The starting design is a nanobody that sits against a largely helical surface of 7,8-dihydroneopterin aldolase from Moraxellaceae. All structures and outcomes here are computed, with each change judged by its predicted interface rather than by experiment.

Target: MDKVLIEGLRVNAVIGVFDWERQIEQPILIDIVMLVDTRAAAVSDDLNDAVNYALASEQITELTQSLQPQLLETLADRLAEMLLNNYPTVESVQVRVKKPLAVKSAQAVGIEIIRERHALLARSGK

Starting nanobody: QVQLVESGGGLVQVGGSLRLSCVVSGSVRFINRDGWYRQAPGKRREMVADINYNGRTTYAGSVKGRFTISRDNAKKTSYLQMNNVKPEDTGVYYCRLNYLEIYWGQGTQVTVSS

Folding the sequences together gives this model.
């Protein structure tokens, strides 16, 4: 299945469990892979048949900044749910979120999750 | 804090027309997907019409050709134009917004009378 990509999206936001983390913004690096059939868009050349990755990037940025989560797991899960709800042609989304400044000897630490539409529908009844 | 306020409900005669509005207030920079749902007494809430971030519309079979959903992004407002209404269109109409989360309005009553 084809992939729509958002790579290296940088968002400065509040994240973490410690009191000092709650008082500052940190860079968060976000990578998204959305599994979707792109053939209709390729034929029509019509944005209505495509995933609007520019809009998706703005939504990801806004959610990340407004949520102010303690855990990367929480952020990644909420991002995946939002994307599946907002882009119904997407069957599966992979979300990678990283904190590049959390461990000085590492380039970054983070998590990567996968969420699928059929699992979302079963959980929410949507 | 995001809030949705429906308006335009009321009494309408069979075959008549009614226009519902849903105004989004709060910190919403982009309207992604808007929807109208309805619930008749004793029944489940059902989708009536939907418009996605690109403007593509989808309708329930029971209203196709009679109802039209539209959106004014500048006014943060979604509309449901209901034409040629039937008794089965009676119910509480809710707007739904898929933004960062899913938000619902409180509903507006539509009653179709003969």
């Amino acid at each position: 299945m084809d992939k729509v990509l958002i790579e290296g999206l940088r968002v400065n936001a509040v994240i973490g469990v410690f009191d000092w983390e709650r008082q500052i913004e940190q860079p968060i690096l976000i990578d998204i892979v959305m599994l979707v059939d792109t053939r209709a868009a390729a034929v029509s050349d019509d944005l209505n048949d495509a995933v609007n990755y520019a809009l998706a990037s703005e939504q990801i940025t806004e959610l990340t900044q407004s949520l102010q989560p303690q855990l990367l797991e929480t952020l990644a899960d909420r991002l995946a749910e939002m994307l599946l709800n907002n882009y119904p042609t997407v069957e599966s989304v992979q979300v990678r979120v990283k904190k590049p400044l959390a461990v000085k000897s590492a380039q970054a630490v983070g998590i990567e999750i996968i969420r699928e539409r059929h699992a979302l529908l079963a959980r929410s009844g949507k | 804090q995001v809030q949705l306020v429906e308006s335009g409900g009321g009494l309408v005669q069979v075959g008549g027309s009614l226009r519902l509005s849903c105004v989004v207030s709060g910190s919403v920079r982009f309207i992604n997907r808007d929807g109208w749902y309805r619930q008749a007494p004793g029944k489940r809430r059902e989708m009536v019409a939907d418009i996605n971030y690109n403007g593509r519309t989808t309708y329930a079979g029971s209203v196709k050709g009679r109802f039209t959903i539209s959106r004014d992004n500048a006014k943060k407002t979604s509309y449901l134009q209901m034409n040629n209404v039937k008794p089965e269109d009676t119910g509480v109409y809710y707007c739904r917004l898929n933004y960062l989360e899913i938000y619902w309005g409180q509903g507006t009553q539509v009653t179709v009378s003969s």

Numbering is sequential along each chain, not an antibody scheme. The binder's CDR1 lies across the target's Leu55, Glu58, Glu62, Asn86 and Pro88. CDR2 meets the stretch from target Leu47 to Leu55, along with Tyr87. CDR3 reaches from target Gln59, Glu62 and Leu63 to Arg78, Asn85 and Asn86. Every swap is made in the binder, on the best design so far, called the reference.

The first trial makes N52Q and N54Q in CDR2. Binder Asn52 only grazes target Asn48, while Asn54 rests on Leu47 and Asn48 and hydrogen-bonds to the Leu47 backbone. Predicted binding is stronger, and both swaps are kept. Gln52 finds no steady partner, and Gln54 keeps the packing but bonds to the Asn48 backbone instead. The longer amides may fit better, though neither is tested alone.

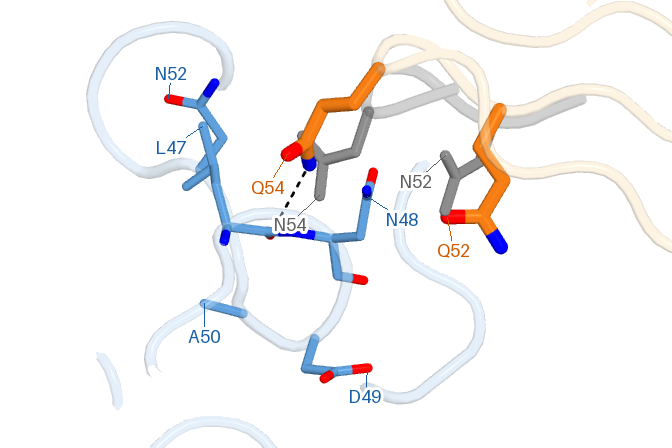
N54Q and N52Q beside target Leu47, Asn48 and Asn52, with old side chains gray, new ones orange and target residues blue. Dashes in these pictures mark polar contacts in a single prediction; the discussion ignores those that don't recur across predictions.

Trial 2 pairs R29L with L100Y. In the reference, Arg29 forms a salt bridge with target Glu58 and leans on Glu62, while Leu100 nestles against Gln59, Glu62 and Leu63. The variant scores far below the reference and has no reliable placement. Either the lost charge or the bulky ring could be responsible.

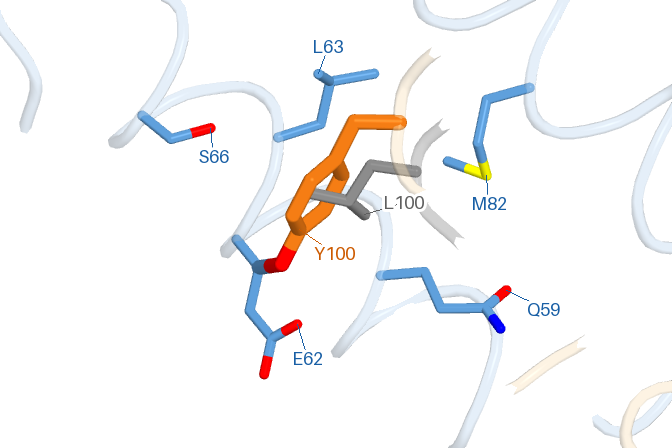
L100Y near target Gln59, Glu62 and Leu63.

Trial 3 removes two hydroxyls with Y53F and Y99F. Tyr53 bonds to the backbone of target Ala50 and Asn52 and touches Asn52, Leu55 and Tyr87. Tyr99 bonds to target Glu62 and, through its backbone, to Asn86. The pair is predicted to be harmful. Phe53 retains only Leu55 and Phe99 only its backbone bond, so the missing polar contacts are a likely cause.

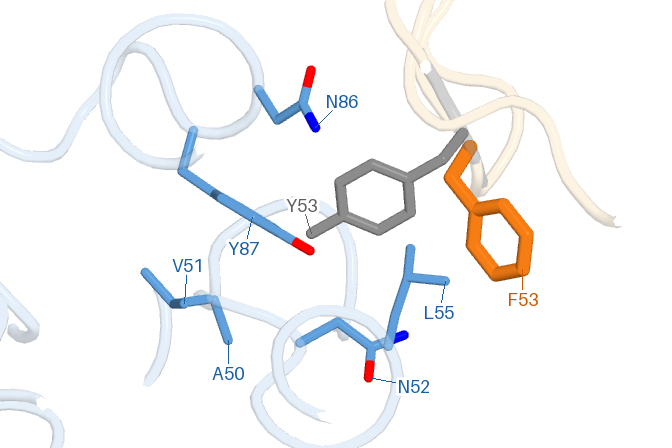
Y53F among target Ala50, Asn52, Leu55 and Tyr87.

Trial 4 combines R56G, Y99F and L100I. Arg56 touches target Asn48, bonds to its backbone and pairs with Asp49, while Tyr99 and Leu100 flank Glu62 as before. This design scores above the reference and replaces it. Gly56 gives up the salt bridge and bonds to Asn48 through its own backbone, and binder Gln52 now reaches Asn48 too. Phe99 lies against Glu62 without bonding to it, and Ile100 loses Gln59. Glycine may let CDR2 settle more comfortably, but this trial cannot separate the swaps.

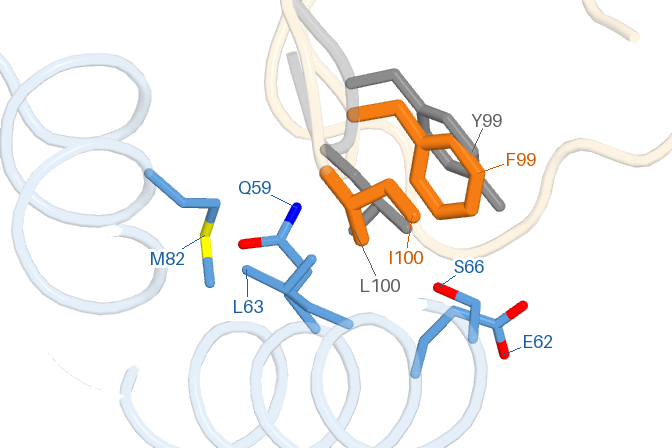
L100I and Y99F near target Gln59, Glu62 and Leu63.

Trial 5 makes F30N and Q54N. Phe30 covers target Leu55 and Glu58, with a backbone bond to Gln59. Gln54 rests on target Leu47 and bonds to its backbone, to Asn48 and to Asn52. Predicted binding is much weaker, and the docking becomes uncertain. Asparagine is probably a poor cover for a leucine, and the shorter amide at 54 may add to the loss.

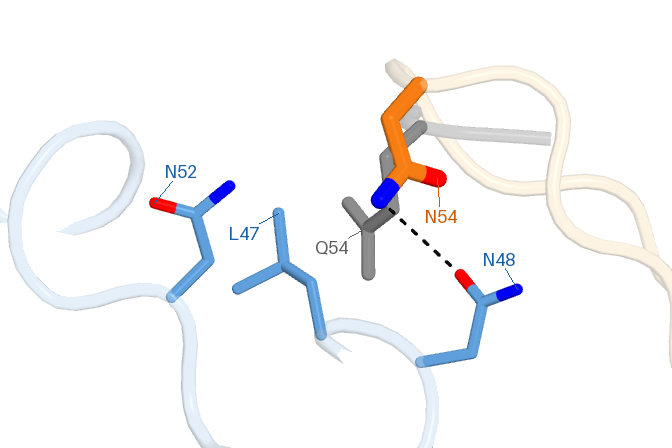
Q54N beside target Leu47, Asn48 and Asn52.

In trial 6 the swaps are N32T, Q52S and F99S. Asn32 touches target Asn86 and bonds to its backbone, Gln52 bonds to the Asn48 backbone, and Phe99 lies on Glu62. The result scores below the reference. Thr32 and Ser52 still bond to Asn86 and Asn48 respectively, but Ser99 no longer touches Glu62, and binder residues 53, 54 and 56 each lose a contact. The smaller side chains seem to loosen the fit.

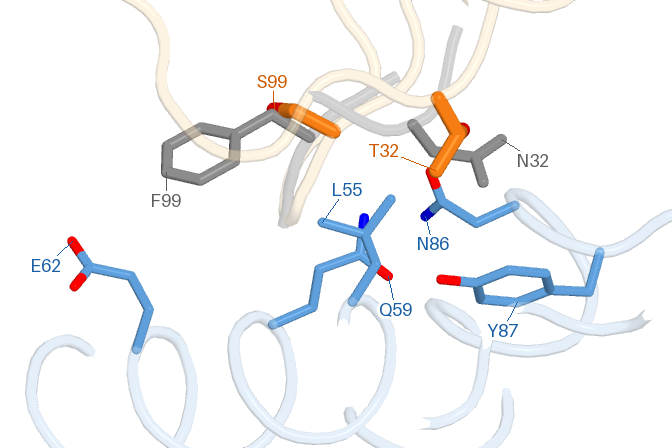
N32T and F99S with target Glu62, Asn86 and Tyr87.

Trial 7 tries N32R and E101F, replacing the amide on target Asn86 and the acid that forms a salt bridge with target Arg78. Together they are predicted to be very harmful, leaving no dependable pose. Phenylalanine cannot balance the charge of Arg78, and arginine may be too long for position 32.

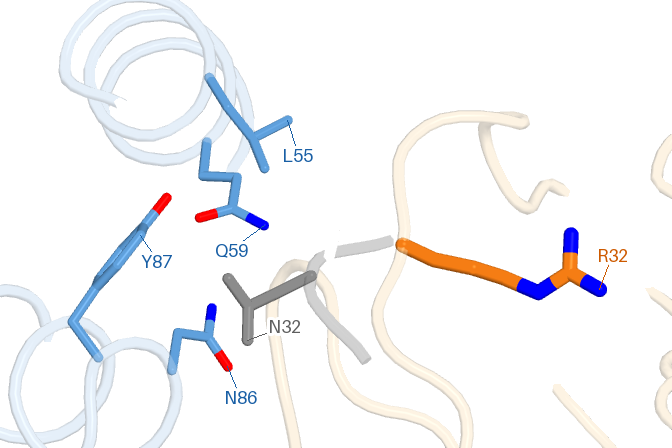
N32R overlaid on the reference pose, near target Asn86 and Tyr87.

Trial 8 joins R33N to Q52S. Arg33 lies against target Pro88, and Gln52 bonds to the Asn48 backbone. Predicted binding is far weaker, with no settled position on the target. Ser52 still allowed docking in trial 6, so suspicion falls on losing the long side chain over the proline.

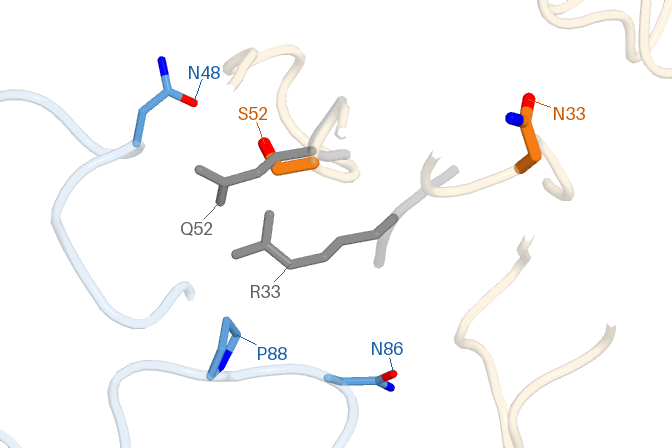
R33N and Q52S overlaid on the reference pose, with target Asn48, Asn86 and Pro88.

Trial 9 changes all three loops with F30Q, Q54L and I102L. Phe30 covers target Leu55 and Glu58, Gln54 bonds around Leu47 and Asn48, and Ile102 touches Asn85. The variant scores below the reference. Leu102 keeps its contact, but Gln30 has no lasting partner and Leu54 touches Leu47 without any hydrogen bonds. Those two losses are the likelier causes.

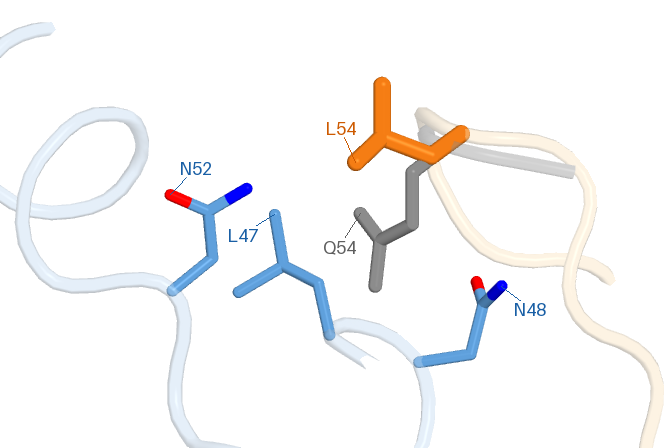
Q54L beside target Leu47, Asn48 and Asn52.

Trial 10 makes R29P, F30Q and G55S. Here Arg29 pairs with target Glu62, Phe30 covers Leu55, and Gly55 just brushes Asn48. Predicted binding is much weaker, and no convincing complex emerges. Gln30 still allowed docking in trial 9, so the added damage may come from proline removing a charge and stiffening CDR1, or from serine restricting CDR2.

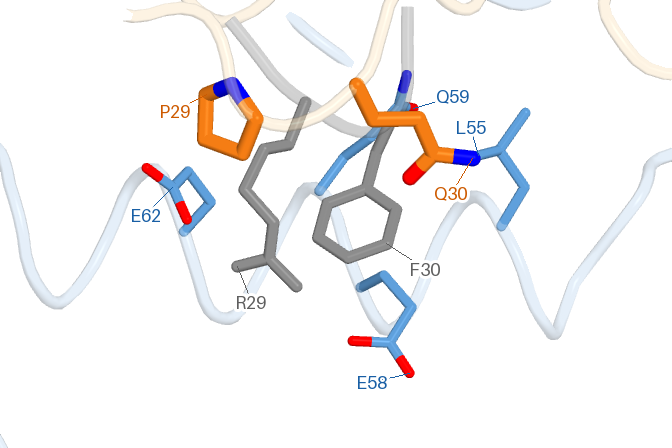
F30Q and R29P overlaid on the reference pose, near target Leu55, Glu58 and Glu62.

Trial 11 couples Q54N with I102P, altering the residues on target Leu47 and Asn85. The design scores far below the reference and cannot be placed with confidence. The starting design docks with Asn54, so proline distorting CDR3 is a plausible cause, although the shorter amide may contribute.

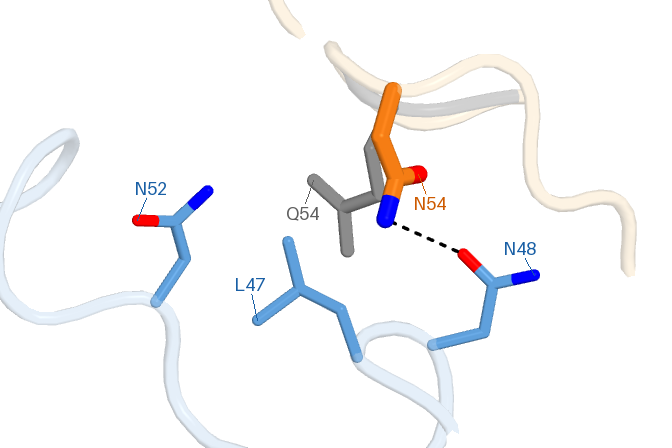
Q54N with target Leu47, Asn48 and Asn52.

Trial 12 brings together R33I, T58E and I100L. Arg33 rests on target Pro88, Thr58 has no regular partner, and Ile100 touches Glu62 and Leu63. The set is predicted to be very harmful, and its pose is unreliable. Earlier references carried Leu100, which points toward the loss of Arg33 or the new acid near a surface that already has several.

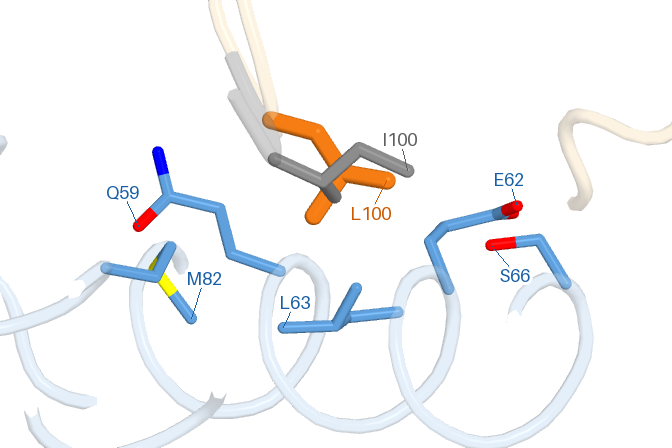
I100L near target Gln59, Glu62 and Leu63.

Trial 13 introduces aromatic rings with N32Y, R33F and I100W, at the positions facing target Asn86, Pro88 and Leu63 respectively. Predicted binding is far weaker, with no clear docking. Crowding is possible, but there are no trustworthy contacts to show it.

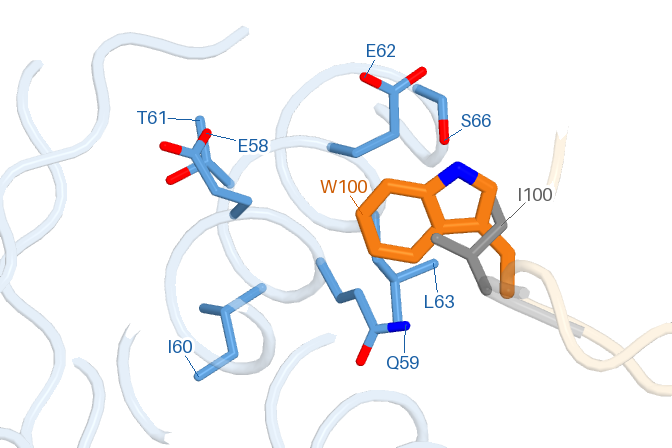
I100W overlaid on the reference pose, along target Glu58 to Leu63 and Ser66.

Trial 14 makes F99Y and I100L. Phe99 and Ile100 both touch target Glu62, and Ile100 also meets Leu63. The pair is predicted to be helpful and enters the reference. Tyr99 regains its hydrogen bond to Glu62, Leu100 again reaches Gln59, and binder Asn32 gains a bond to Tyr87. The hydroxyl and the differently branched side chain probably suit this helix better together. This design differs from that of trial 1 only by R56G, which singles out the glycine as a predicted gain.

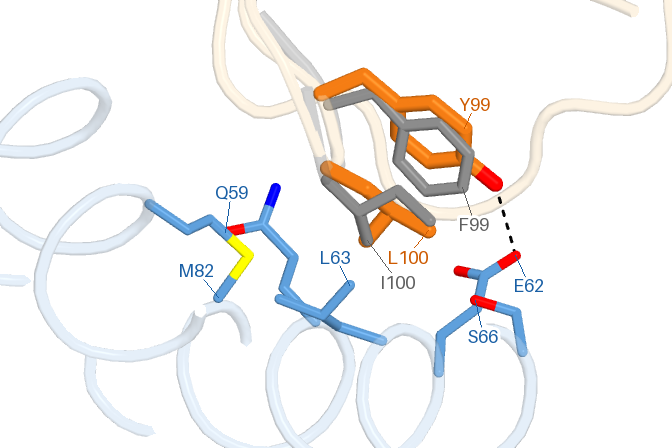
I100L and F99Y near target Gln59, Glu62 and Leu63.

Trial 15 tests R29A and N98T. Arg29 leans on target Glu62, and Asn98 bonds to the Asn85 backbone. The variant scores far below the reference. Ala29 makes no steady contact, Thr98 bonds to Asn86 instead, and binder Phe30 loses Leu55, Glu58 and Gln59. Although Tyr99 picks up Gln59, this end of CDR1 appears to have lost its hold.

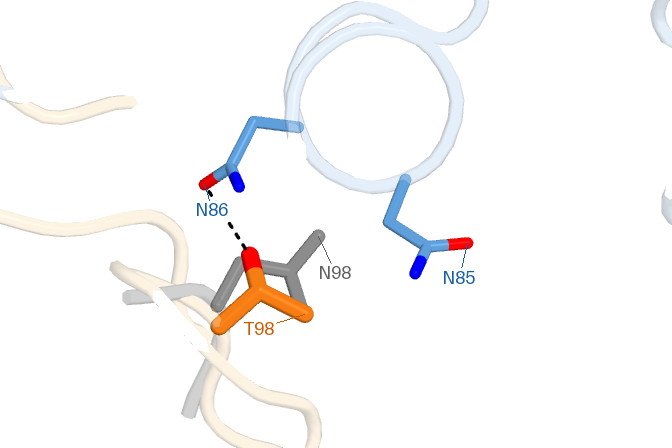
N98T beside target Asn85 and Asn86.

Trial 16 makes E101P and I102T, replacing the partners of target Arg78 and Asn85. Predicted binding is much weaker, and the binder finds no assured pose. The loss of the salt bridge, a proline constraining CDR3 and a smaller residue at 102 could each contribute.

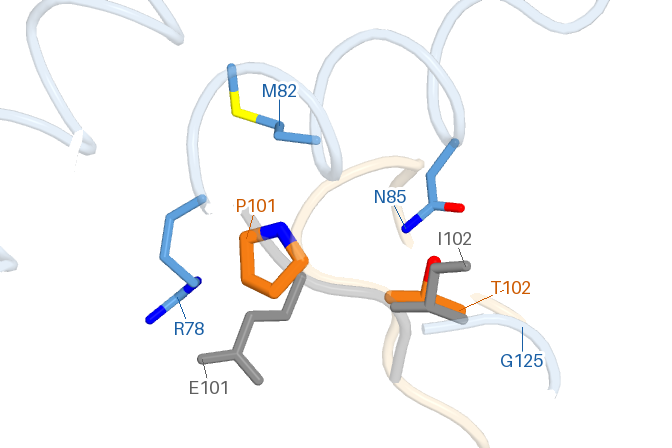
E101P and I102T overlaid on the reference pose, with target Arg78, Met82 and Asn85.

The best design is the one from trial 14, which differs from the start by N52Q, N54Q and R56G. It scores far above the starting design, though its predicted interface is only moderately confident.

Best design: QVQLVESGGGLVQVGGSLRLSCVVSGSVRFINRDGWYRQAPGKRREMVADIQYQGGTTYAGSVKGRFTISRDNAKKTSYLQMNNVKPEDTGVYYCRLNYLEIYWGQGTQVTVSS

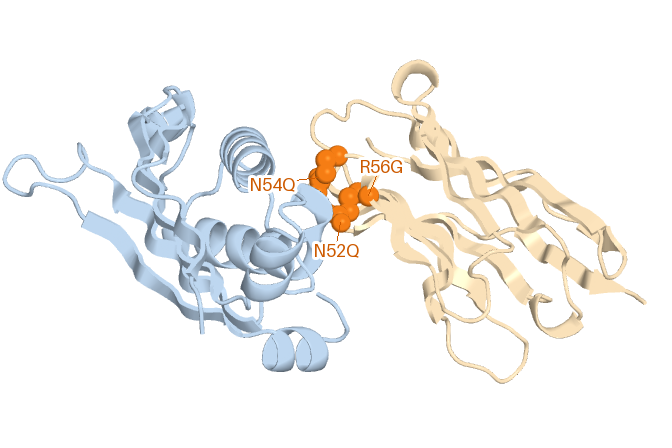
The whole final complex, with the target pale blue, the binder pale orange and side chains that differ from the start as orange spheres.

Against this target, the predictions favor a CDR2 with glutamines at 52 and 54 bonding around target Asn48, tyrosine at 53 on Leu55, and glycine at 56. In CDR1 they favor Arg29 near the target's Glu58 and Glu62, an aromatic Phe30 over Leu55, a compact Asn32 on Asn86, and a long Arg33 against Pro88. In CDR3 they favor Asn98 and Ile102 at target Asn85, the Tyr99 hydroxyl on Glu62, a medium-sized aliphatic Leu100 against Leu63, and acidic Glu101 opposite Arg78.

The predictions disfavor variants that remove the charge at 29, 33 or 101, make 30 polar, put a large ring at 100, or add proline to these loops. Those changes always come with other swaps, so each warning about a single position remains an inference.